Changing a minibinder against a cysteine-rich helical bundle

Cysteine is the residue that marks this site. It recurs turn after turn along the helices of the target, a bacterial four-helix bundle copper-binding protein, interspersed with alanines and flanked by a few charged side chains. The structures and binding outcomes here all come from computation, and none has been measured.

The target sequence: MANHQFQECIDACLSCAQVCTHCATACLQEENVAHLRKCIQLDMECAAICRAAAEVMTLVSDFSAHMCRVCADACSACANECEEHAAMGDQDQMLWSTLD

The starting minibinder, 91 residues long: MEKKSTKLYKKLKKLIQKAISLVKKSPSGNPVGKYFFKVIIIQANLLKKLLRILRKNGKNTEIIIYKVLKRIYKRIKKIIKKFPKAAKKKK

Predicted complex (target, then binder):
């Protein structure tokens, strides 16, 4: 609905949930999955929280701001973990090899 | 009155769009690596949008909002710098 006050956030939450789910399933296929356990869990947690946040905002609930804070915290933790594995540090891990 | 967080919000919006474009153009030789970038970028975009709601609901959140926006901006800028170096040299 174009006139829903949270619509941009709702759409972004649903997109985030889907991408996090895809990332978790991709991590499960890696040989070094033991190093990705925390990333997988945070992806799944973020996806669940984002879906809940989208639903709460769709309802225009008084809980929307609280869910947004929880969602922001979960997304930040998930992004920090993904950054550690995206070879954003000094080790040049998996991601940069895909750009060669 | 123009807040520092509002200026950073506008800069971050443009930077995220650039990062999305770069990830879409990157080779898909390592799918899990591409998903790590996708997660980081999509969550930065989501967090940017959520901060508008959080700003309206709390005075103390403006300091937190600026810190979070700056952290996201730094992260996305770092990603973009790595993509252009590698992507431009590969065809």
């Amino acid at each position: 609905m174009a006139n829903h006050q949270f619509q941009e956030c709702i759409d972004a939450c649903l997109s985030c949930a889907q991408v996090c789910t895809h990332c978790a399933t991709a991590c499960l296929q890696e040989e070094n999955v033991a190093h990705l356990r925390k990333c997988i869990q945070l992806d799944m947690e973020c996806a669940a929280i984002c879906r809940a946040a989208a639903e709460v905002m769709t309802l225009v609930s008084d809980f929307s701001a609280h869910m947004c804070r929880v969602c922001a915290d979960a997304c930040s933790a998930c992004a920090n973990e993904c950054e550690e594995h995206a070879a954003m540090g000094d080790q040049d891990q998996m991601l940069w090899s895909t750009l060669d | 009155m123009e807040k520092k967080s509002t200026k950073l919000y506008k800069k971050l919006k443009k930077l995220i769009q650039k990062a999305i474009s770069l990830v879409k153009k990157s080779p898909s030789g390592n799918p899990v690596g591409k998903y790590f970038f996708k997660v980081i970028i999509i969550q930065a975009n989501l967090l940017k949008k959520l901060l508008r709601i959080l700003r309206k609901n709390g005075k103390n959140t403006e300091i937190i909002i600026y810190k979070v926006l700056k952290r996201i901006y730094k992260r996305i800028k770092k990603i973009i710098k790595k993509f252009p170096k590698a992507a431009k040299k590969k065809k």

The binder lays its second helix along the target's cysteines, while its third helix meets the region from target Ala79 to Leu99. Each variant is made from, and compared with, the best design so far, which I call the parent.

We begin with F36P and R52Q. Binder Phe36 sits against target Cys23, Cys27, Cys39, Cys82 and His85, while Arg52 only grazes target Glu8. After these changes, the predicted affinity is far lower, and the variant cannot be placed reliably. Proline removes the ring and a helical backbone hydrogen bond, so it is the likelier cause, though R52Q may contribute.

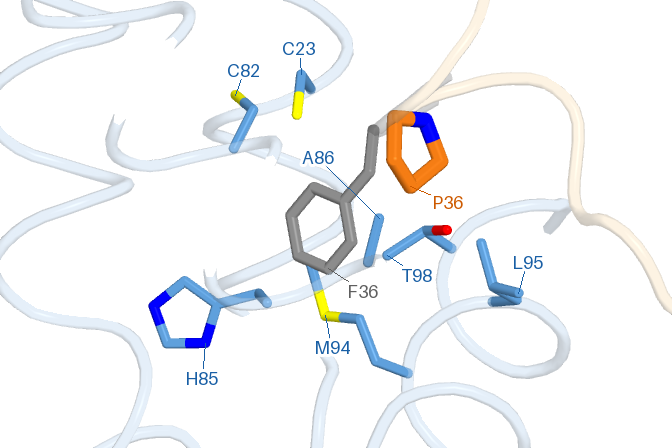
F36P beside target Cys23, Cys82 and His85, with the old side chain gray, the new one orange and target residues blue. Each close-up shows one of several predicted models, with close polar atoms joined by dashes; only those that persist from model to model count as bonds in the text.

The next variant combines F37L and N57I. Binder Phe37 touches target Trp96, and Asn57, far along the same helix, touches target Ala65. It is predicted to bind much less tightly than the parent, with no dependable pose. Leucine may be a poor substitute for a ring against tryptophan, or isoleucine may fit badly at 57.

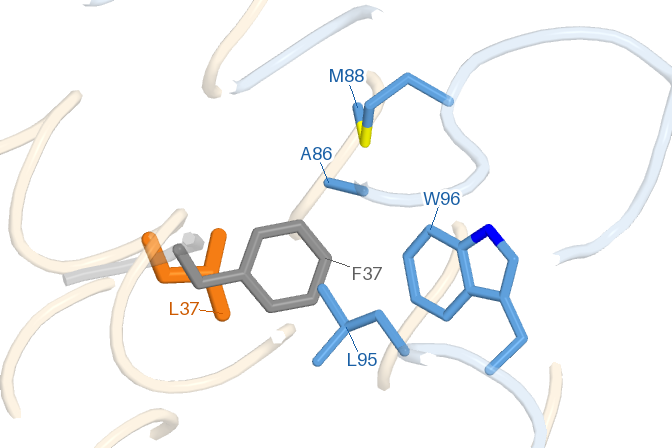
F37L, laid onto the earlier design's pose, near target Ala86, Met88 and Trp96.

V32L and K82F come together. Binder Val32 rests on target Ala26, Cys27 and Glu30, and Lys82, in the third helix, hydrogen-bonds to the backbone of target Ala87. The outcome is a predicted gain in binding, and this variant becomes the parent. Leu32 keeps the valine's partners, while Phe82 gives up the hydrogen bond and finds no steady contact. Leucine may cover its patch more fully, but the contacts do not show which change helps.

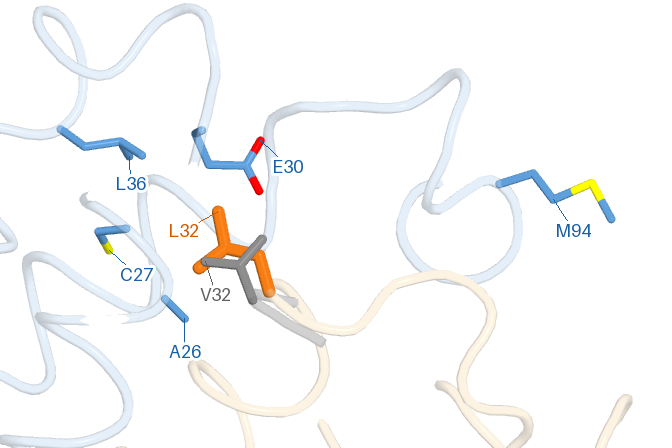
V32L beside target Ala26, Cys27 and Glu30.

Now take N30M, Y35L and F82R. In this parent, the binder's loop residue Asn30 and its Phe82 have no steady partners, while Tyr35 lies on target His22, Cys23 and Ala26. Bearing these substitutions, the binder has about the same predicted strength, so the parent stays. Met30 remains unengaged, Leu35 lets go of Ala26, and Arg82 brushes target Ala87, Asp92 and Trp96. Binder Lys38 picks up target Val19 as Val39 loses target Cys20. These positions seem tolerant, unless gains and losses cancel.

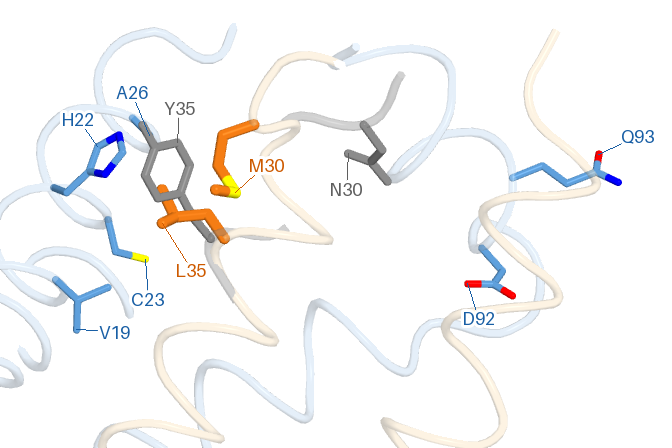
Y35L and N30M, with target Val19, His22, Cys23, Ala26 and Asp92.

F36L, N60Y and R75L span both contacting helices. Binder Phe36 now also reaches target Ala86, and the loop residue Asn60 just brushes target Arg69. Binder Arg75 lies over target Ala79, hydrogen-bonds to Asn80 and forms a salt bridge with Glu83. The predicted effect is strongly detrimental, and the pose becomes uncertain. Leucine offers less surface than the ring at 36 and cannot make the polar bonds at 75, so either could be responsible.

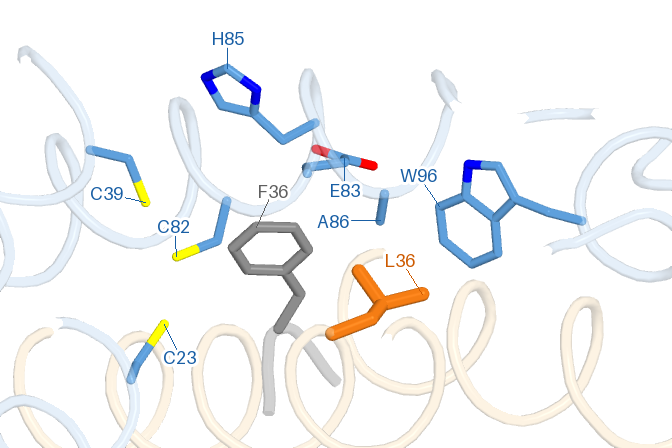
F36L, laid onto the earlier design's pose, among target Cys23, Cys39, Cys82 and His85.

V39R and K49E both alter charge. Binder Val39 nestles among target Val19, Cys20, Cys23 and Cys82, and Lys49 touches target Ala12 and pairs with Glu8. After the two changes, the computed affinity is much lower. Arg39 keeps the valine's partners, adds target Cys78 and forms a salt bridge with target Asp43, while Glu49 touches target Cys9 and puts its negative charge near Glu8. Binder Leu46 gains target Cys75, and Tyr35 loses target Cys23. The new salt bridge probably cannot pay for that repulsion and for burying a charge among cysteines.

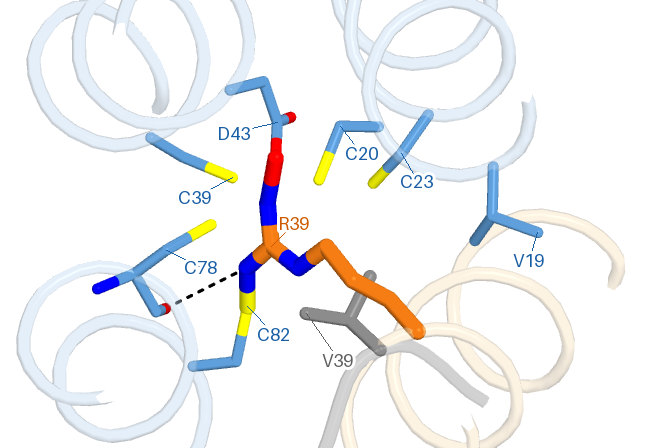
V39R among target Val19, Cys20, Cys23, Asp43 and Cys82.

Next come L50F and R75H. Binder Leu50 fits against target Cys68, Cys71 and Ala72, and Arg75 has its polar bonds to target Asn80 and Glu83. This variant is expected to bind far less tightly than the parent, and no reliable arrangement emerges. A rigid ring may crowd the leucine's niche, and histidine, shorter and mostly uncharged, is unlikely to stand in for arginine.

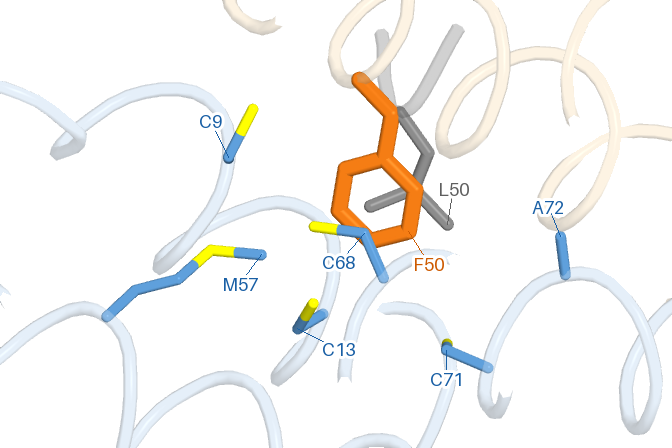
L50F near target Cys9, Cys68, Cys71 and Ala72.

R52K and L54R lie close together in the second helix. Binder Arg52 makes only glancing contact with target Glu8, whereas Leu54 leans on target Cys68 and Arg69. The outcome is a large predicted loss of binding, with the placement left in doubt. Since R52K preserves the charge, I suspect L54R, which trades a nonpolar contact for a positive charge beside Arg69.

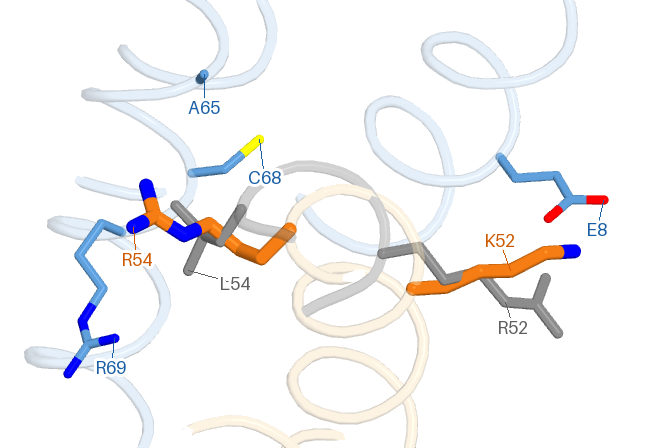
L54R and R52K, with target Glu8, Ala65, Cys68 and Arg69.

In N30H with F36E, binder Asn30 has no steady partner to give up, and Phe36 occupies its cluster of target cysteines beside His85. Bearing this pair, the binder is modelled as binding far more weakly and has no trustworthy pose. A carboxylate is probably costly to bury where the ring sat. Proline, leucine and glutamate at 36 have all accompanied large predicted losses, though never as lone changes.

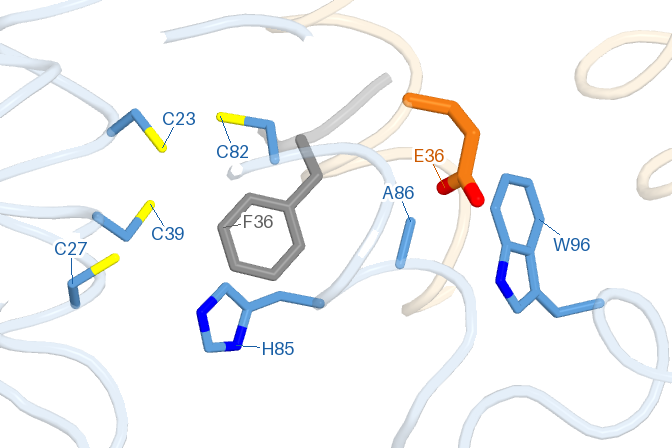
F36E, laid onto the earlier design's pose, among target Cys23, Cys27, Cys82 and His85.

Another variant joins N30M, V39R and Q43F. Binder Asn30 is unengaged, and Val39 sits between target Val19 and Cys82. Binder Gln43 runs past target Cys16, Cys75 and Cys78 to hydrogen-bond with the backbone of Ala79. The computed effect on binding is very unfavorable, and the pose is unresolved. N30M appeared earlier in a neutral variant, which points toward the two bulky side chains in the middle of the interface. Phenylalanine also cannot make the glutamine's hydrogen bond.

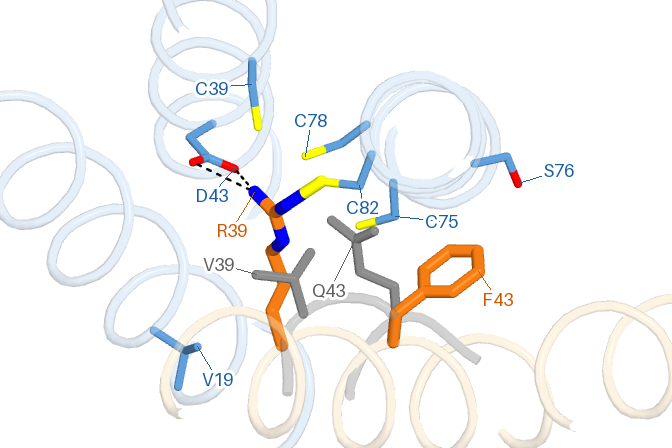
V39R and Q43F, with target Val19, Asp43, Cys75, Cys78 and Cys82.

Then we have L54I, I72A and K90M. Binder Leu54 contacts target Cys68 and Arg69, while Ile72 and Lys90, in the third helix, have no steady target contact. After these changes, the predicted affinity is higher, and this variant becomes the parent. Ile54 keeps the same partners, and Ala72 and Met90 stay unengaged. The differences appear elsewhere: binder Asn30 hydrogen-bonds to the backbone of target Met88, Phe36 reaches Met88 too, and Phe37 touches target Ala87, while Arg75 loses its salt bridge to target Glu83. The binder may be settling more closely against this target loop, but no single change can take the credit.

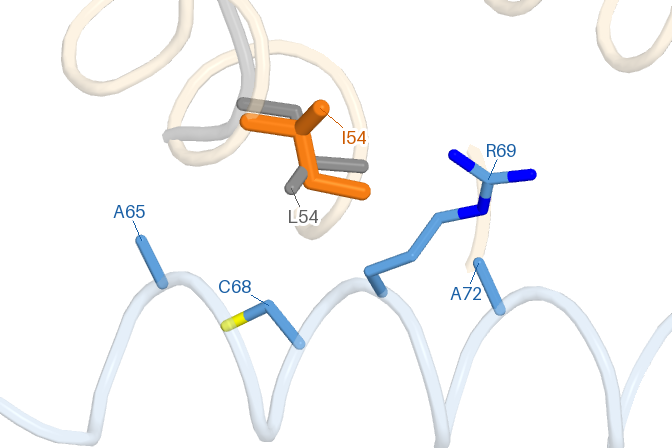
L54I beside target Ala65, Cys68, Arg69 and Ala72.

L50M, I64S and R75I are tried on this parent. Binder Leu50 touches target Cys9, Cys68, Cys71 and Ala72, and Ile64 rests against target Arg69. Binder Arg75 still lies along target Ala79 and Glu83 and bonds to Asn80. The variant is predicted to bind far less tightly than the parent and cannot be positioned with confidence. Lost nonpolar surface at 64, a lost hydrogen bond at 75 and a different shape at 50 could all contribute.

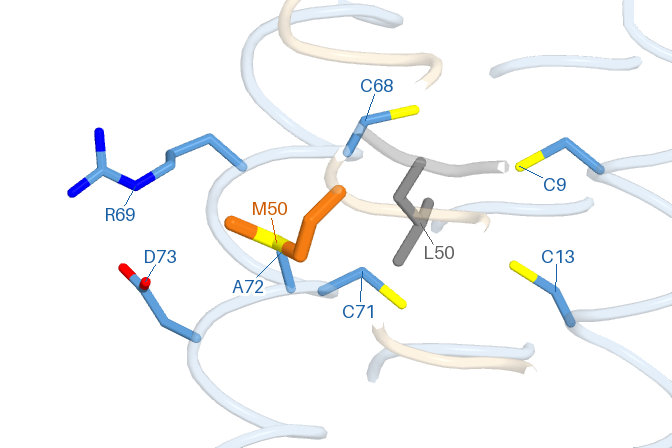
L50M, laid onto the earlier design's pose, near target Cys9, Cys68, Cys71 and Ala72.

Consider S28P, Q43F and I79A. The binder's loop residue Ser28 has no steady contact, Gln43 bonds to the backbone of target Ala79, and Ile79 touches target Trp96. The outcome is a steep drop in predicted binding, without a settled pose. Both variants containing Q43F fare badly, consistent with a need for a slim, polar side chain there, although the other changes may also matter here.

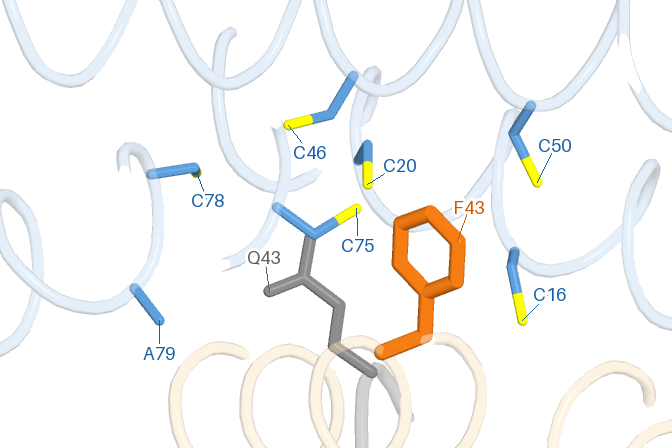
Q43F among target Cys16, Cys75, Cys78 and Ala79.

I42A is paired with K56Y. Binder Ile42 covers target Ser15, Cys16 and Val19, and Lys56 has no steady partner. Bearing these substitutions, the binder is expected to bind much less strongly. Ala42 no longer reaches Ser15, and Tyr56 finds no lasting contact. Binder Gln43 lies against target Ala79 and Arg75 regains its salt bridge, but the recently gained contacts with target Ala87 and Met88 disappear. Alanine probably leaves the interface underfilled.

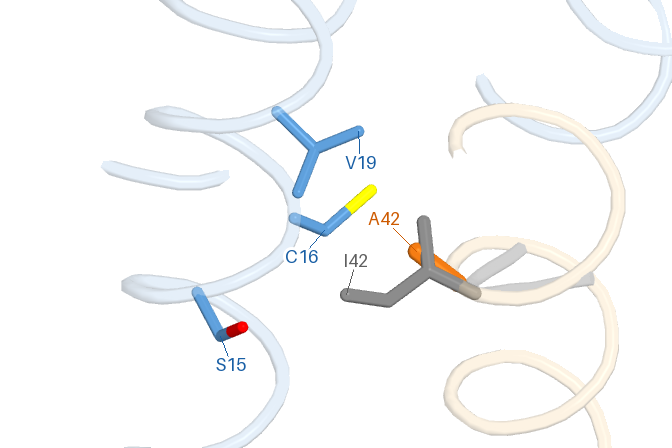
I42A beside target Ser15, Cys16 and Val19.

R75I and A86K both fall in the third helix. Binder Arg75 spans target Ala79, Asn80 and Glu83, while Ala86 just grazes target Leu95. The predicted effect is severely detrimental, leaving no credible pose. Isoleucine can neither bond to Asn80 nor complement the acidic Glu83, which is a plausible cause, though the longer lysine at 86 could also interfere.

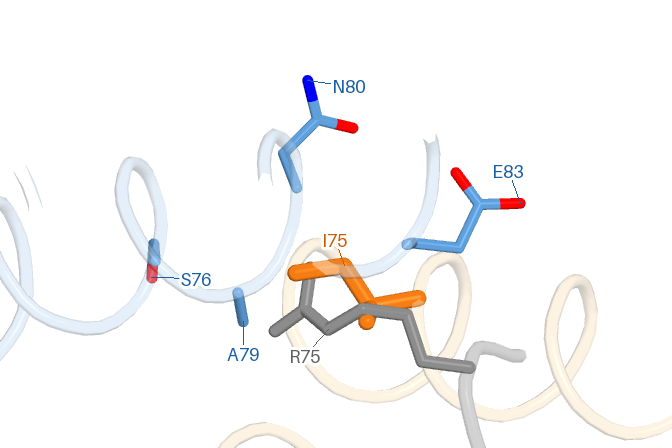
R75I near target Ser76, Ala79, Asn80 and Glu83.

L46V and L50M sit a helical turn apart. Binder Leu46 lies on target Ala12, Cys13 and Cys16, and Leu50 on target Cys9, Cys68, Cys71 and Ala72. After these changes, the modelled affinity is far lower. Both new residues keep the old partners, and Val46 adds target Cys75, so local contacts do not explain the result. Binder Gln43 also settles against target Ala79, but Asn30 and Phe36 lose target Met88, and Phe37 loses target Ala86. Altered shapes here may shift how the whole helix sits.

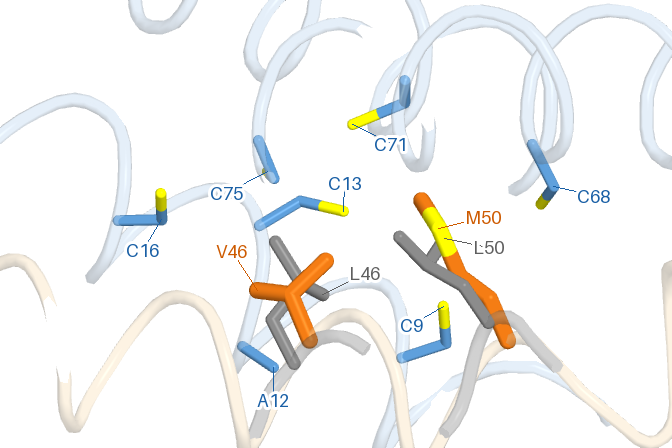
L46V and L50M, with target Cys9, Ala12, Cys13, Cys16, Cys68 and Cys75.

I53L, R71K and R75H are chemically modest changes. Binder Ile53 touches target Phe6, Cys9 and Cys68, Arg71 forms a salt bridge with target Glu83, and Arg75 bonds to target Asn80. This variant is predicted to bind far less tightly than the parent, and its placement is unreliable. Shortening both arginines may weaken the hold around Glu83. Every variant that replaces Arg75 fares badly, though each carries other changes.

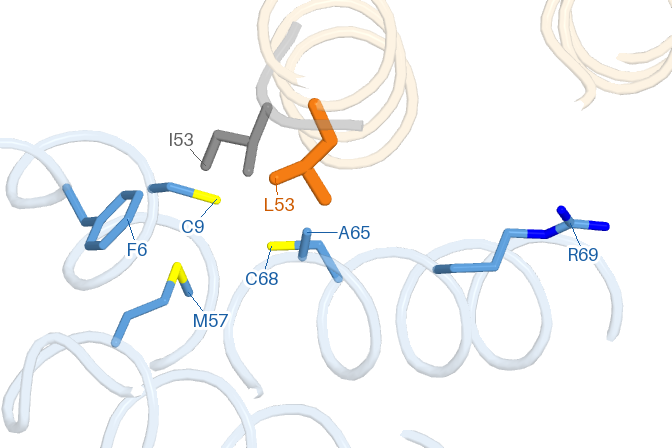
I53L, laid onto the earlier design's pose, near target Phe6, Cys9 and Cys68.

The best design overall therefore carries V32L, L54I, I72A, K82F and K90M. It is predicted to bind far better than the start, with a confidently modelled interface in which binder Phe82 now lies against target Ala87, Asp92, Leu95, Trp96 and Leu99.

Its sequence: MEKKSTKLYKKLKKLIQKAISLVKKSPSGNPLGKYFFKVIIIQANLLKKLLRIIRKNGKNTEIIIYKVLKRAYKRIKKIIKFFPKAAKKMK

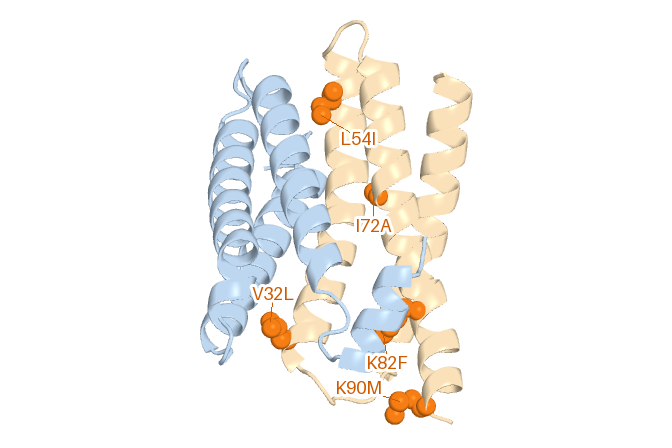
The whole final complex, with the target pale blue, the binder pale orange and the side chains that differ from the start as orange spheres.

What the predictions favor for this target is a helix with a closely fitted, mostly nonpolar face along the cysteines. On the binder, that means phenylalanine at 36 and 37, and aliphatic side chains at Leu32, Val39, Ile42, Leu46, Leu50, Ile53 and Ile54, with Gln43 reaching the backbone of target Ala79. Positive residues suit the acidic edges: Lys49 and Arg52 by target Glu8, and Arg71, Arg75 and Lys78 around target Glu83. Binder positions 30, 35 and 82 appear more forgiving.

Because the changes come in groups, these preferences are inferences. The predictions argue against burying charge among the cysteines, placing like charges beside target Glu8 or Arg69, putting rings at binder positions 43 or 50, shrinking 36 or 42, and replacing Arg75.